# Mutating a minibinder against a Cetobacterium acetyltransferase

The target was the [ribosomal protein bS18]-alanine N-acetyltransferase of Cetobacterium. Its site spanned several strands and neighbouring loops, mixing hydrophobic patches with many acidic side chains.

Target sequence: MQVERLKELDVLVIEELAELEKEIFHESYYSIDTLKDMVKSKEYKIFIIKQEVIQGYLILHDSYDVFEIMKIAVREEFRKRGIAGKLIQTYFTLEEKNLLLEVRESNIIAQKFYKKLKFEVIGKRKNYYPNGETAILMLLEIN

Starting binder, 77 residues: MPPTKRELRRMLYLALHQYFRLYRRVAGEADPSGPNPFTGSGGARPLSPSELAEYLAEMAAALAEIEELKRRIAEAD

This is the structural model for those sequences.
């Protein structure tokens, strides 16, 4: 089972990812056109774990001194198998930048998940989301 | 008590987060055909001229903070 980076020529895989995005995120998913543009962009990187189907994926933005996780997700039937951990572990063999993410203050499940992956809270942004909700900023340091 | 190098780096990451959040929002306005993380199920609403001006001012402030933090990090031992 191998982590691989999506390339522009992986059209069918990108289509599968777009369907999976919509299944997992419902209202905050990236469209297929957005995912295609991300794969072409030098600012974004998309990593997946796939055998017969995509089991999990990681979408990153290159924010100079740090990479920002735009999405990290695991298909429901493959959860609790260390897929997210493998994605992050493989990322650190390829890249040297720390990982930053934002998560809704109310999303306790996701916050607990990131803490298990050794992310630490480093800040908050009040009134960040349209409904006035606070964003929690979390960092995973390589060192 | 002055911040440690590690604390300065974390401040830098927060400033970069602010800068790129605004940058991505503004870039989606300037180039609708490019990647736009704000259009998951549809397009983000247009920014008003005053909102755009505020975003650009905040980006400039964040960039100035980034440059100062990089200088301080380079000086820290």
């Amino acid at each position: 089972m191998q982590v691989e980076r999506l390339k522009e020529l992986d059209v069918l895989v990108i289509e599968e990812l777009a369907e999976l995005e919509k299944e997992i995120f419902h209202e905050s998913y990236y469209s297929i056109d957005t995912l295609k543009d991300m794969v072409k962009s030098k600012e974004y990187k998309i990593f997946i774990i796939k055998q017969e189907v995509i089991q999990g994926y990681l979408i990153l933005h290159d924010s100079y001194d740090v990479f920002e996780i735009m999405k990290i997700a695991v298909r429901e039937e493959f959860r609790k198998r260390g897929i997210a951990g493998k994605l992050i572990q493989t990322y650190f063999t390829l890249e040297e930048k720390n990982l930053l993410l934002e998560v809704r203050e109310s999303n306790i499940i996701a916050q607990k998940f990131y803490k298990k992956l050794k992310f630490e809270v480093i800040g908050k942004r009040k009134n960040y989301y349209p409904n006035g909700e606070t964003a929690i900023l979390m960092l995973l340091e390589i060192n | 008590m002055p911040p440690t190098k590690r604390e300065l780096r974390r401040m830098l990451y927060l400033a970069l987060h602010q800068y790129f959040r605004l940058y991505r929002r503004v870039a989606g306005e300037a180039d609708p055909s490019g990647p736009n993380p704000f259009t998951g199920s549809g397009g983000a609403r247009p920014l008003s001229p005053s909102e755009l001006a505020e975003y650009l001012a905040e980006m400039a402030a964040a960039l100035a903070e980034i440059e100062e933090l990089k200088r301080r990090i380079a000086e820290a031992d």

The binder's first helix lay across the site, a long loop reached toward target Tyr29 and Tyr30, and the second helix offered Lys70 to target Asp65. All structures were computed, and the effects of mutations were inferred from those predictions rather than measured. Each binder mutant was made from, and compared with, the best design so far, called the reference.

## Mutant 1

Glutamine 18 to leucine, tyrosine 23 to arginine, aspartate 31 to glutamate and proline 37 to serine were together predicted to improve binding. Arg23 replaced a hydrogen bond to target Glu43 with a salt bridge, and in a shifted pose binder Ser33 paired backbones with target Tyr29. Either could have helped. This mutant became the reference.

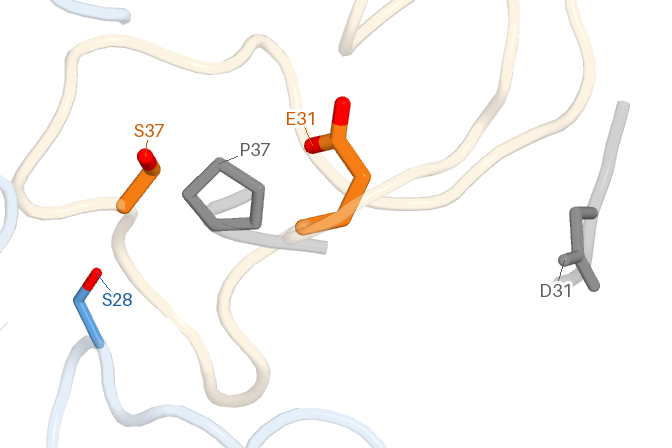
Proline 37 to serine and aspartate 31 to glutamate near target Ser28, with the old binder overlaid on the new pose (old side chains gray, new orange, target blue). Only one of the repeated predictions is pictured each time, with dashes for its possible hydrogen bonds; the discussion ignores those that don't recur across predictions.

## Mutant 2

Histidine 17 to arginine, arginine 21 to glutamine, glutamate 31 to glutamine and serine 41 to leucine left predicted binding about unchanged. His17 had hydrogen-bonded to target Glu102 and Arg125. Arg17 formed salt bridges with target Glu68 and Glu102, a gain perhaps offset by the nearby positive charge of Arg125. The reference stayed.

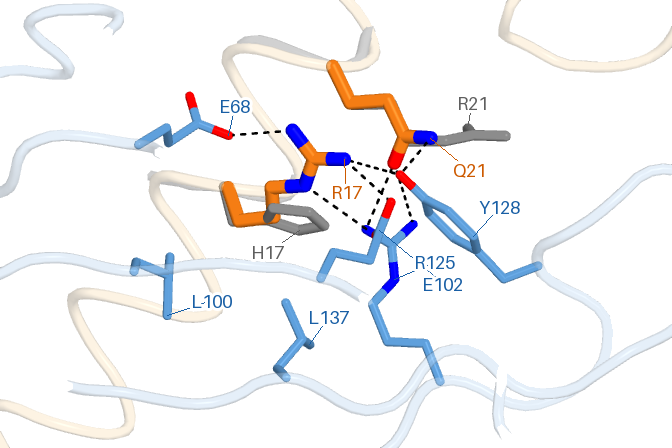
Histidine 17 to arginine and arginine 21 to glutamine, with target Glu68, Glu102, Arg125 and Tyr128.

## Mutant 3

Arginine 6 to histidine, tyrosine 13 to asparagine, phenylalanine 20 to asparagine and arginine 24 to leucine were predicted to impair binding severely. The binder could not be placed reliably, plausibly because two packing rings and two salt-bridging arginines disappeared at once.

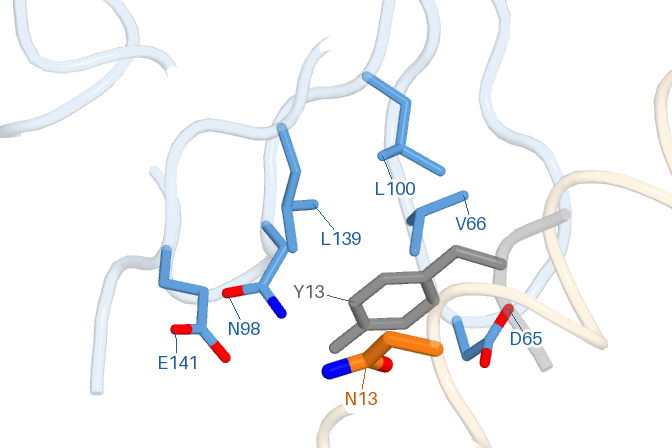
Tyrosine 13 to asparagine, with target Asp65, Val66, Asn98 and Leu139.

## Mutant 4

The combination of arginine 21 to phenylalanine, arginine 24 to glutamine, glutamate 29 to alanine and proline 35 to asparagine was predicted to impair binding. Phe21 still rested against target Tyr128 but could not hydrogen-bond to it, and neutral Gln24 gave up the salt bridge to target Glu68. These polar losses may have mattered, although the pose also moved.

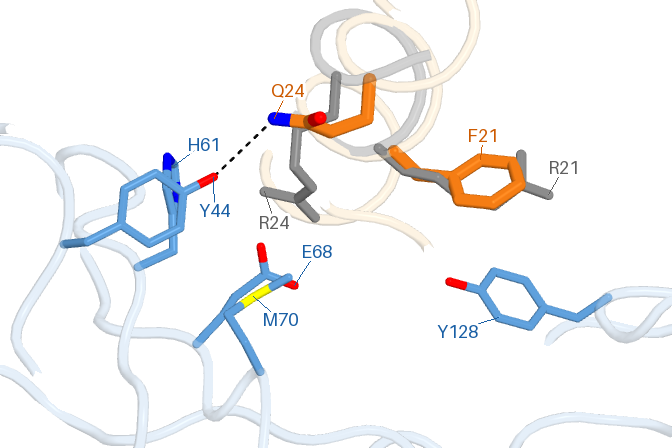
Arginine 24 to glutamine and arginine 21 to phenylalanine, with target Tyr44, Glu68 and Tyr128.

## Mutant 5

With arginine 10 to lysine, phenylalanine 20 to isoleucine, proline 35 to alanine and serine 41 to asparagine, predicted binding was impaired. Lys10 lost the salt bridges to target Glu120 and Glu141, suggesting that charge alone was insufficient. Ile20 missed target His61 and Tyr64, which the flat ring had reached.

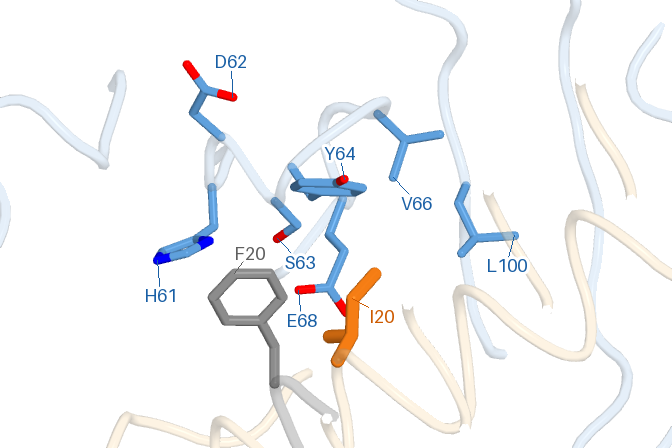
Phenylalanine 20 to isoleucine, with target His61, Ser63, Tyr64 and Glu68.

## Mutant 6

Arginine 23 to isoleucine, glutamate 31 to methionine, proline 32 to arginine and proline 35 to glycine were predicted to impair binding. The salt bridge to target Glu43 vanished, as did the prolines' packing against target Glu27, Ser28 and Tyr30. Removing two rigid residues may have loosened the loop.

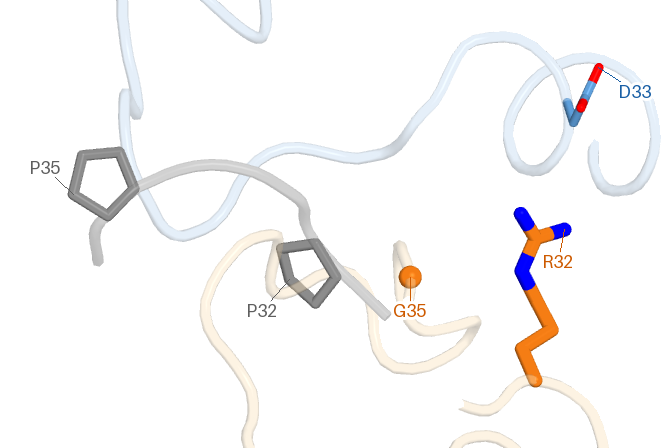
Proline 32 to arginine and proline 35 to glycine near target Asp33, with the old binder overlaid.

## Mutant 7

This mutant carried leucine 12 to isoleucine, leucine 14 to methionine, alanine 30 to valine and lysine 70 to serine, a set predicted to impair binding. Met14 and Val30 touched more of the target, but Ile12 only grazed target Asp65 and Ser70 lost the salt bridge to it. The weaker hold there apparently outweighed the added packing.

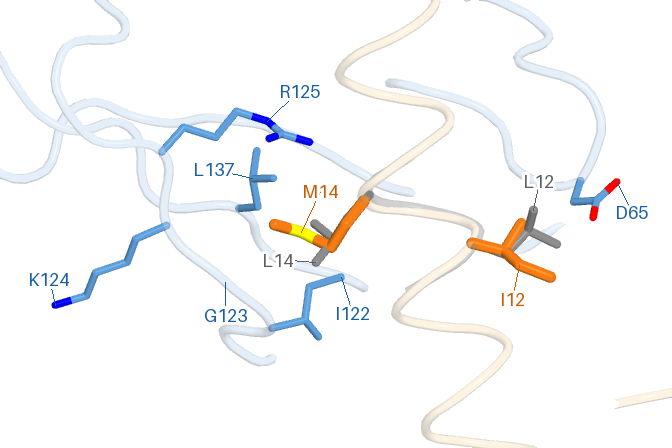
Leucine 14 to methionine and leucine 12 to isoleucine, with target Asp65, Ile122 and Leu137.

## Mutant 8

Arginine 10 to histidine, tyrosine 13 to leucine, leucine 18 to valine and glutamate 31 to isoleucine were predicted to impair binding greatly. Leu13 kept hydrophobic contact but lost tyrosine's hydrogen bond to target Asn98, while His10 lacked the salt bridges to target Glu120 and Glu141. Packing alone seemed inadequate here.

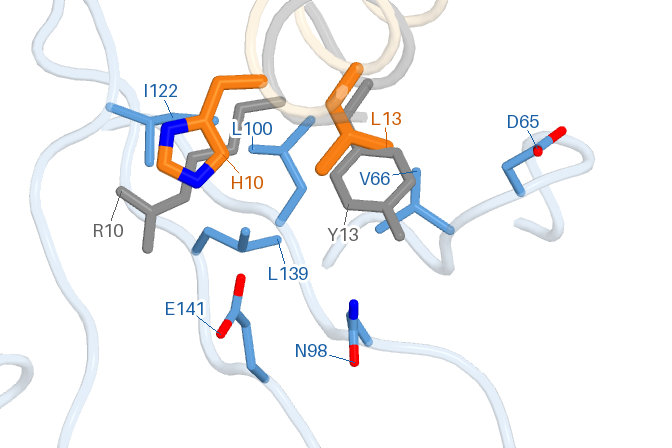
Tyrosine 13 to leucine and arginine 10 to histidine, with target Asn98, Ile122 and Glu141.

## Mutant 9

Tyrosine 13 to tryptophan, leucine 16 to histidine, glutamate 29 to valine and glycine 34 to arginine sharply impaired predicted binding. No dependable pose emerged to explain this. Tryptophan may have fitted poorly where tyrosine had sat against target Val66 and Leu139.

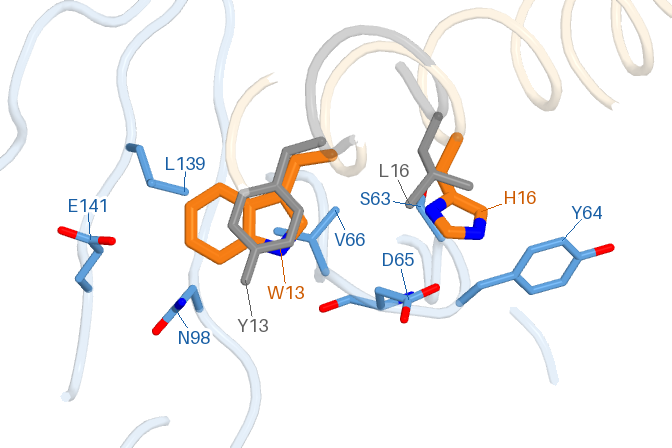
Tyrosine 13 to tryptophan and leucine 16 to histidine, overlaid on the earlier pose, with target Tyr64, Asp65 and Asn98.

## Mutant 10

Arginine 6 to glycine, tyrosine 13 to leucine, phenylalanine 20 to tryptophan and serine 41 to valine were predicted to impair binding heavily. Leu13 again lacked the bond to target Asn98, Trp20 missed target Tyr64, and Gly6 formed no salt bridges. Binder Leu12 and Lys70 also released target Asp65, so the cost was probably shared.

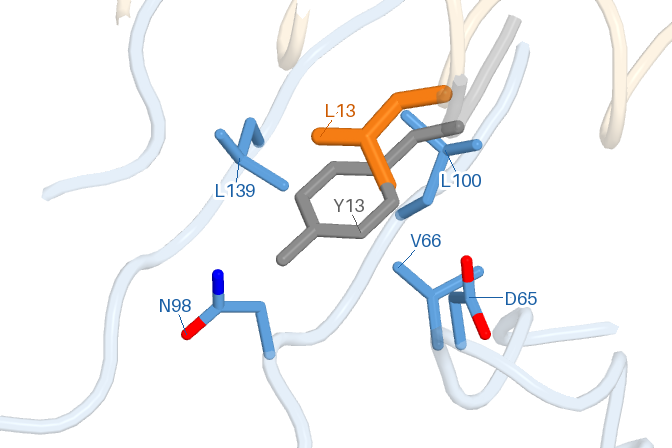
Tyrosine 13 to leucine, with target Asp65, Val66, Asn98 and Leu139.

## Mutant 11

Four loop mutations, alanine 30 to methionine, proline 32 to threonine, proline 35 to asparagine and asparagine 36 to histidine, were predicted to impair binding. The pose shifted, and the loop lost packing against target Tyr30 and Tyr44 and backbone hydrogen bonds to target Glu27 and Tyr29. Its new, mostly glancing contacts apparently did not compensate.

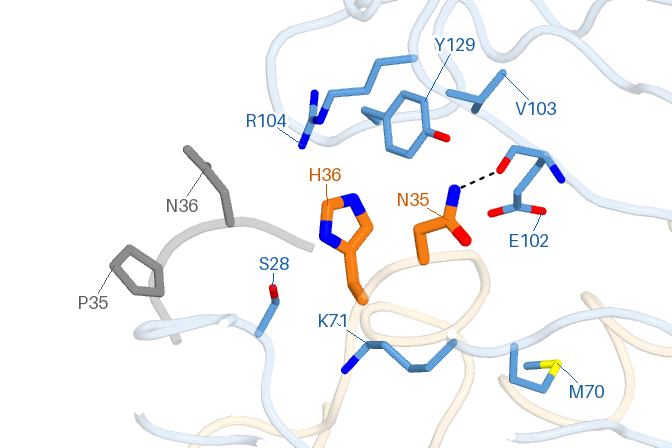
Proline 35 to asparagine and asparagine 36 to histidine near target Ser28, Met70 and Glu102, with the old binder overlaid.

## Mutant 12

After arginine 6 to asparagine, leucine 12 to histidine, glutamate 31 to valine and asparagine 36 to glutamate, predicted binding held roughly steady. Arg6's salt bridges disappeared, but binder Arg9 picked up target Glu141, His12 hydrogen-bonded to target Asp65, and Glu36 paired with target Arg104. Gains and losses seemed to balance, and the reference was kept.

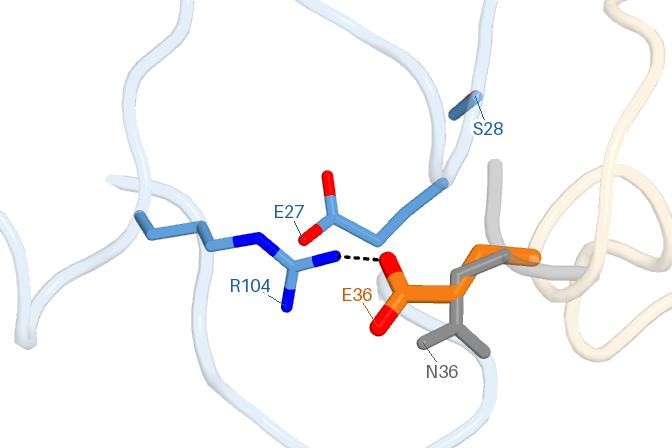
Asparagine 36 to glutamate, with target Glu27, Ser28 and Arg104.

## Mutant 13

Tyrosine 13 to lysine, glutamate 31 to threonine, proline 32 to phenylalanine and serine 37 to asparagine were predicted to impair binding drastically. The binder's placement became uncertain. Despite the nearby acids, lysine was probably a poor substitute for a ring lying against hydrophobic target Val66 and Leu139.

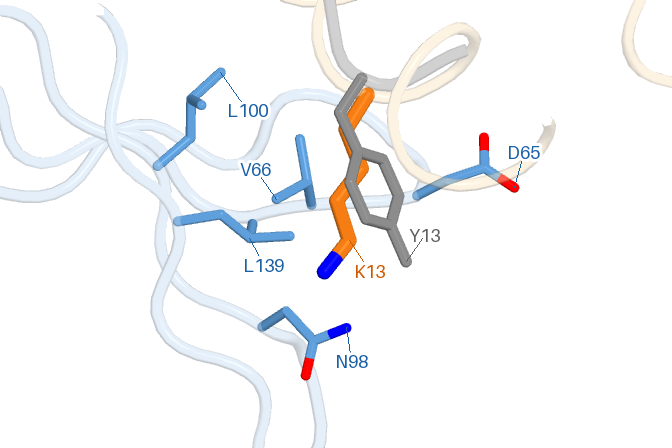
Tyrosine 13 to lysine, overlaid on the earlier pose, with target Val66, Asn98 and Leu139.

## Mutant 14

Combining leucine 12 to phenylalanine, phenylalanine 20 to leucine, glutamate 31 to arginine and proline 35 to alanine was predicted to impair binding severely. Like isoleucine earlier, Leu20 lost target His61 and Tyr64 as the pose moved. New salt bridges from binder Arg21 to target Glu68 and Glu102 apparently could not make up the difference.

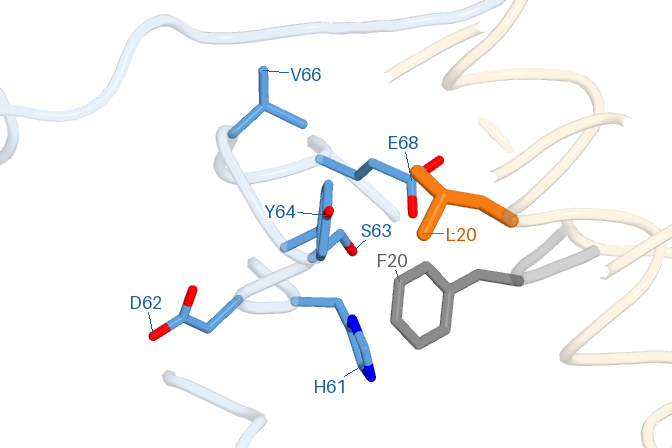
Phenylalanine 20 to leucine, with target His61, Ser63, Tyr64 and Glu68.

## Mutant 15

Leucine 16 to phenylalanine, arginine 21 to tyrosine, arginine 24 to glutamine and asparagine 36 to histidine greatly impaired predicted binding. Each position surrendered something on the target: packing against Asp65, the hydrogen bond to Tyr128, the salt bridge to Glu68 and the backbone bond to Glu27, respectively. Their shares could not be separated.

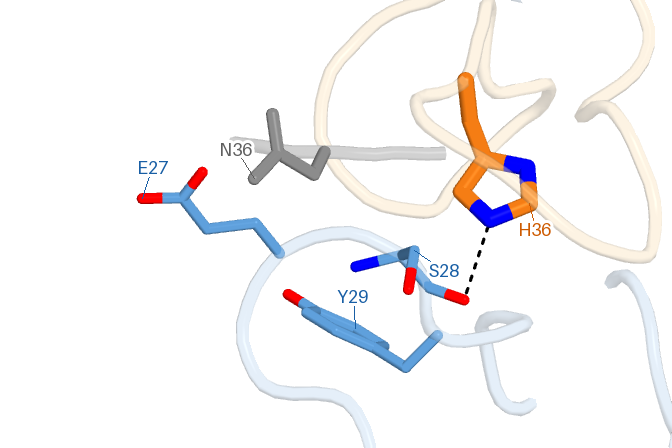
Asparagine 36 to histidine near target Glu27, Ser28 and Tyr29, with the old binder overlaid.

## Mutant 16

Leucine 16 to aspartate, arginine 21 to methionine, arginine 23 to lysine and asparagine 36 to phenylalanine were predicted to impair binding. Asp16 hydrogen-bonded to the backbone of target Asp65 but brought two negative charges together, which was probably unfavorable. Lys23 only brushed target Glu43, where arginine had formed a salt bridge.

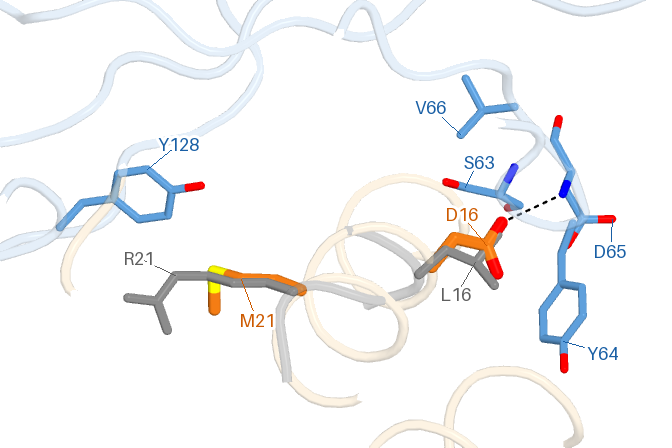
Leucine 16 to aspartate and arginine 21 to methionine, with target Tyr64, Asp65 and Tyr128.

## Mutant 17

Glutamate 29 to tryptophan, glutamate 31 to tryptophan, glycine 34 to histidine and glycine 40 to asparagine made little difference to predicted binding. Trp29 removed a like charge near target Glu43 and met target Thr34, while Trp31 engaged target Tyr128. This may have offset the lost loop contacts with target Ser28 and Tyr29. The reference remained.

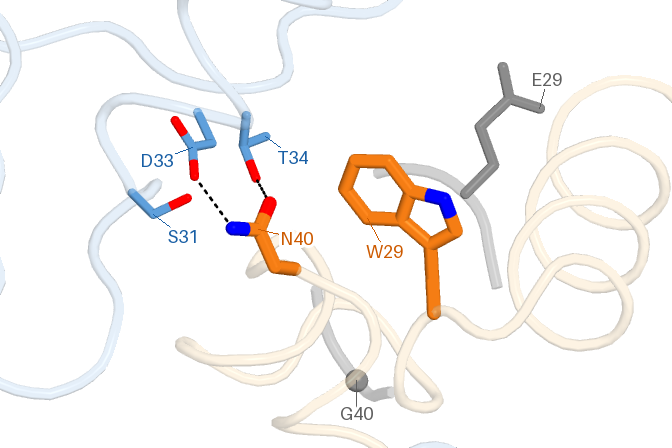
Glutamate 29 to tryptophan and glycine 40 to asparagine near target Ser31 and Thr34, with the old binder overlaid.

## Mutant 18

Proline 35 to leucine, alanine 44 to tryptophan, leucine 56 to arginine and isoleucine 66 to tyrosine were predicted to improve binding. On the second helix, where isoleucine had made no lasting contact, Tyr66 lay against target Tyr64 and Asp65 and hydrogen-bonded to the latter. Trp44 and Arg56 had no consistent partners, while the loop gained hydrogen bonds to target Tyr44 and Ser28 and lost one to Glu27. Both helix and loop could have contributed. This mutant became the reference.

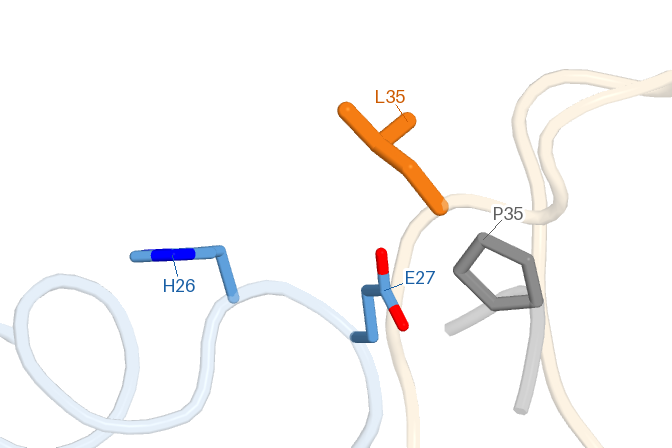
Proline 35 to leucine, with target His26 and Glu27.

## Mutant 19

Tyrosine 13 to serine, histidine 17 to tyrosine, phenylalanine 20 to arginine and lysine 70 to serine were predicted to impair binding severely. No trustworthy pose was found, plausibly because three successive turns of the first helix's binding face had changed and the salt bridge to target Asp65 could no longer form.

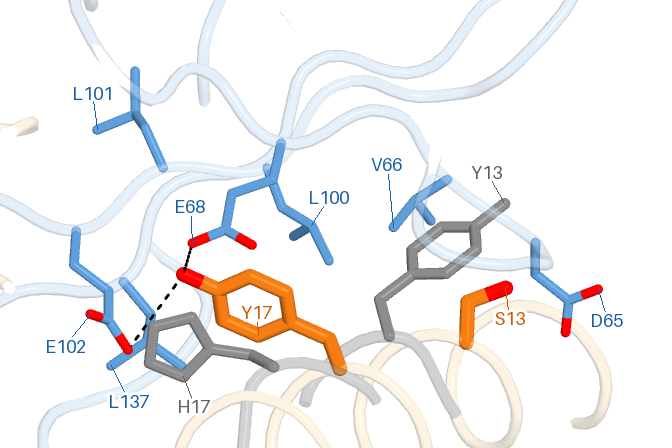
Histidine 17 to tyrosine and tyrosine 13 to serine, with target Val66, Leu100, Glu102 and Leu137.

## The final design and what the predictions favored

Mutant 18 was the best design overall. It carried its own four mutations and those of mutant 1, and was predicted to bind better than the start.

Final sequence: MPPTKRELRRMLYLALHLYFRLRRRVAGEAEPSGLNSFTGSGGWRPLSPSELAEYRAEMAAALAEYEELKRRIAEAD

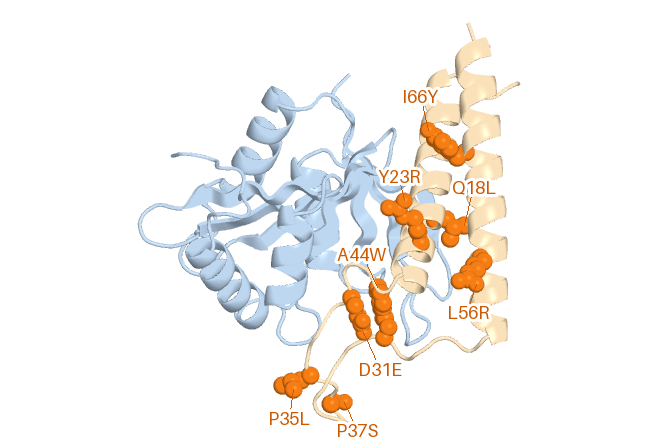
The final complex, with the target pale blue, the binder pale orange and side chains that differ from the start as orange spheres.

Because mutations always came in groups, the preferences at single positions remained inferences. The predictions favored a first helix built around Tyr13, which combined packing on target Val66 and Leu139 with a hydrogen bond to Asn98, and Phe20, whose ring spanned target His61, Ser63 and Tyr64. Binder Leu14 and Leu16 added packing alongside. Position 17 suited a side chain able to both pack and bond to target Glu102, with histidine retained and arginine tolerated.

Around this core, the predictions favored arginines at binder positions 10, 23 and 24, facing target Glu120 and Glu141, Glu43, and Glu68, respectively, and a hydrogen-bonding residue at 21 for target Tyr128. Binder Leu12, Tyr66 and Lys70 surrounded target Asp65. Binder Arg6 and parts of the loop appeared replaceable when other contacts compensated.

The changes to avoid were those that accompanied weaker predicted binding: replacing Tyr13 or Phe20, even with another aromatic, shortening Arg10 or Arg23 to lysine, neutralizing Arg24 or Lys70, placing an acid beside target Asp65, and stripping loop contacts without supplying firm new ones.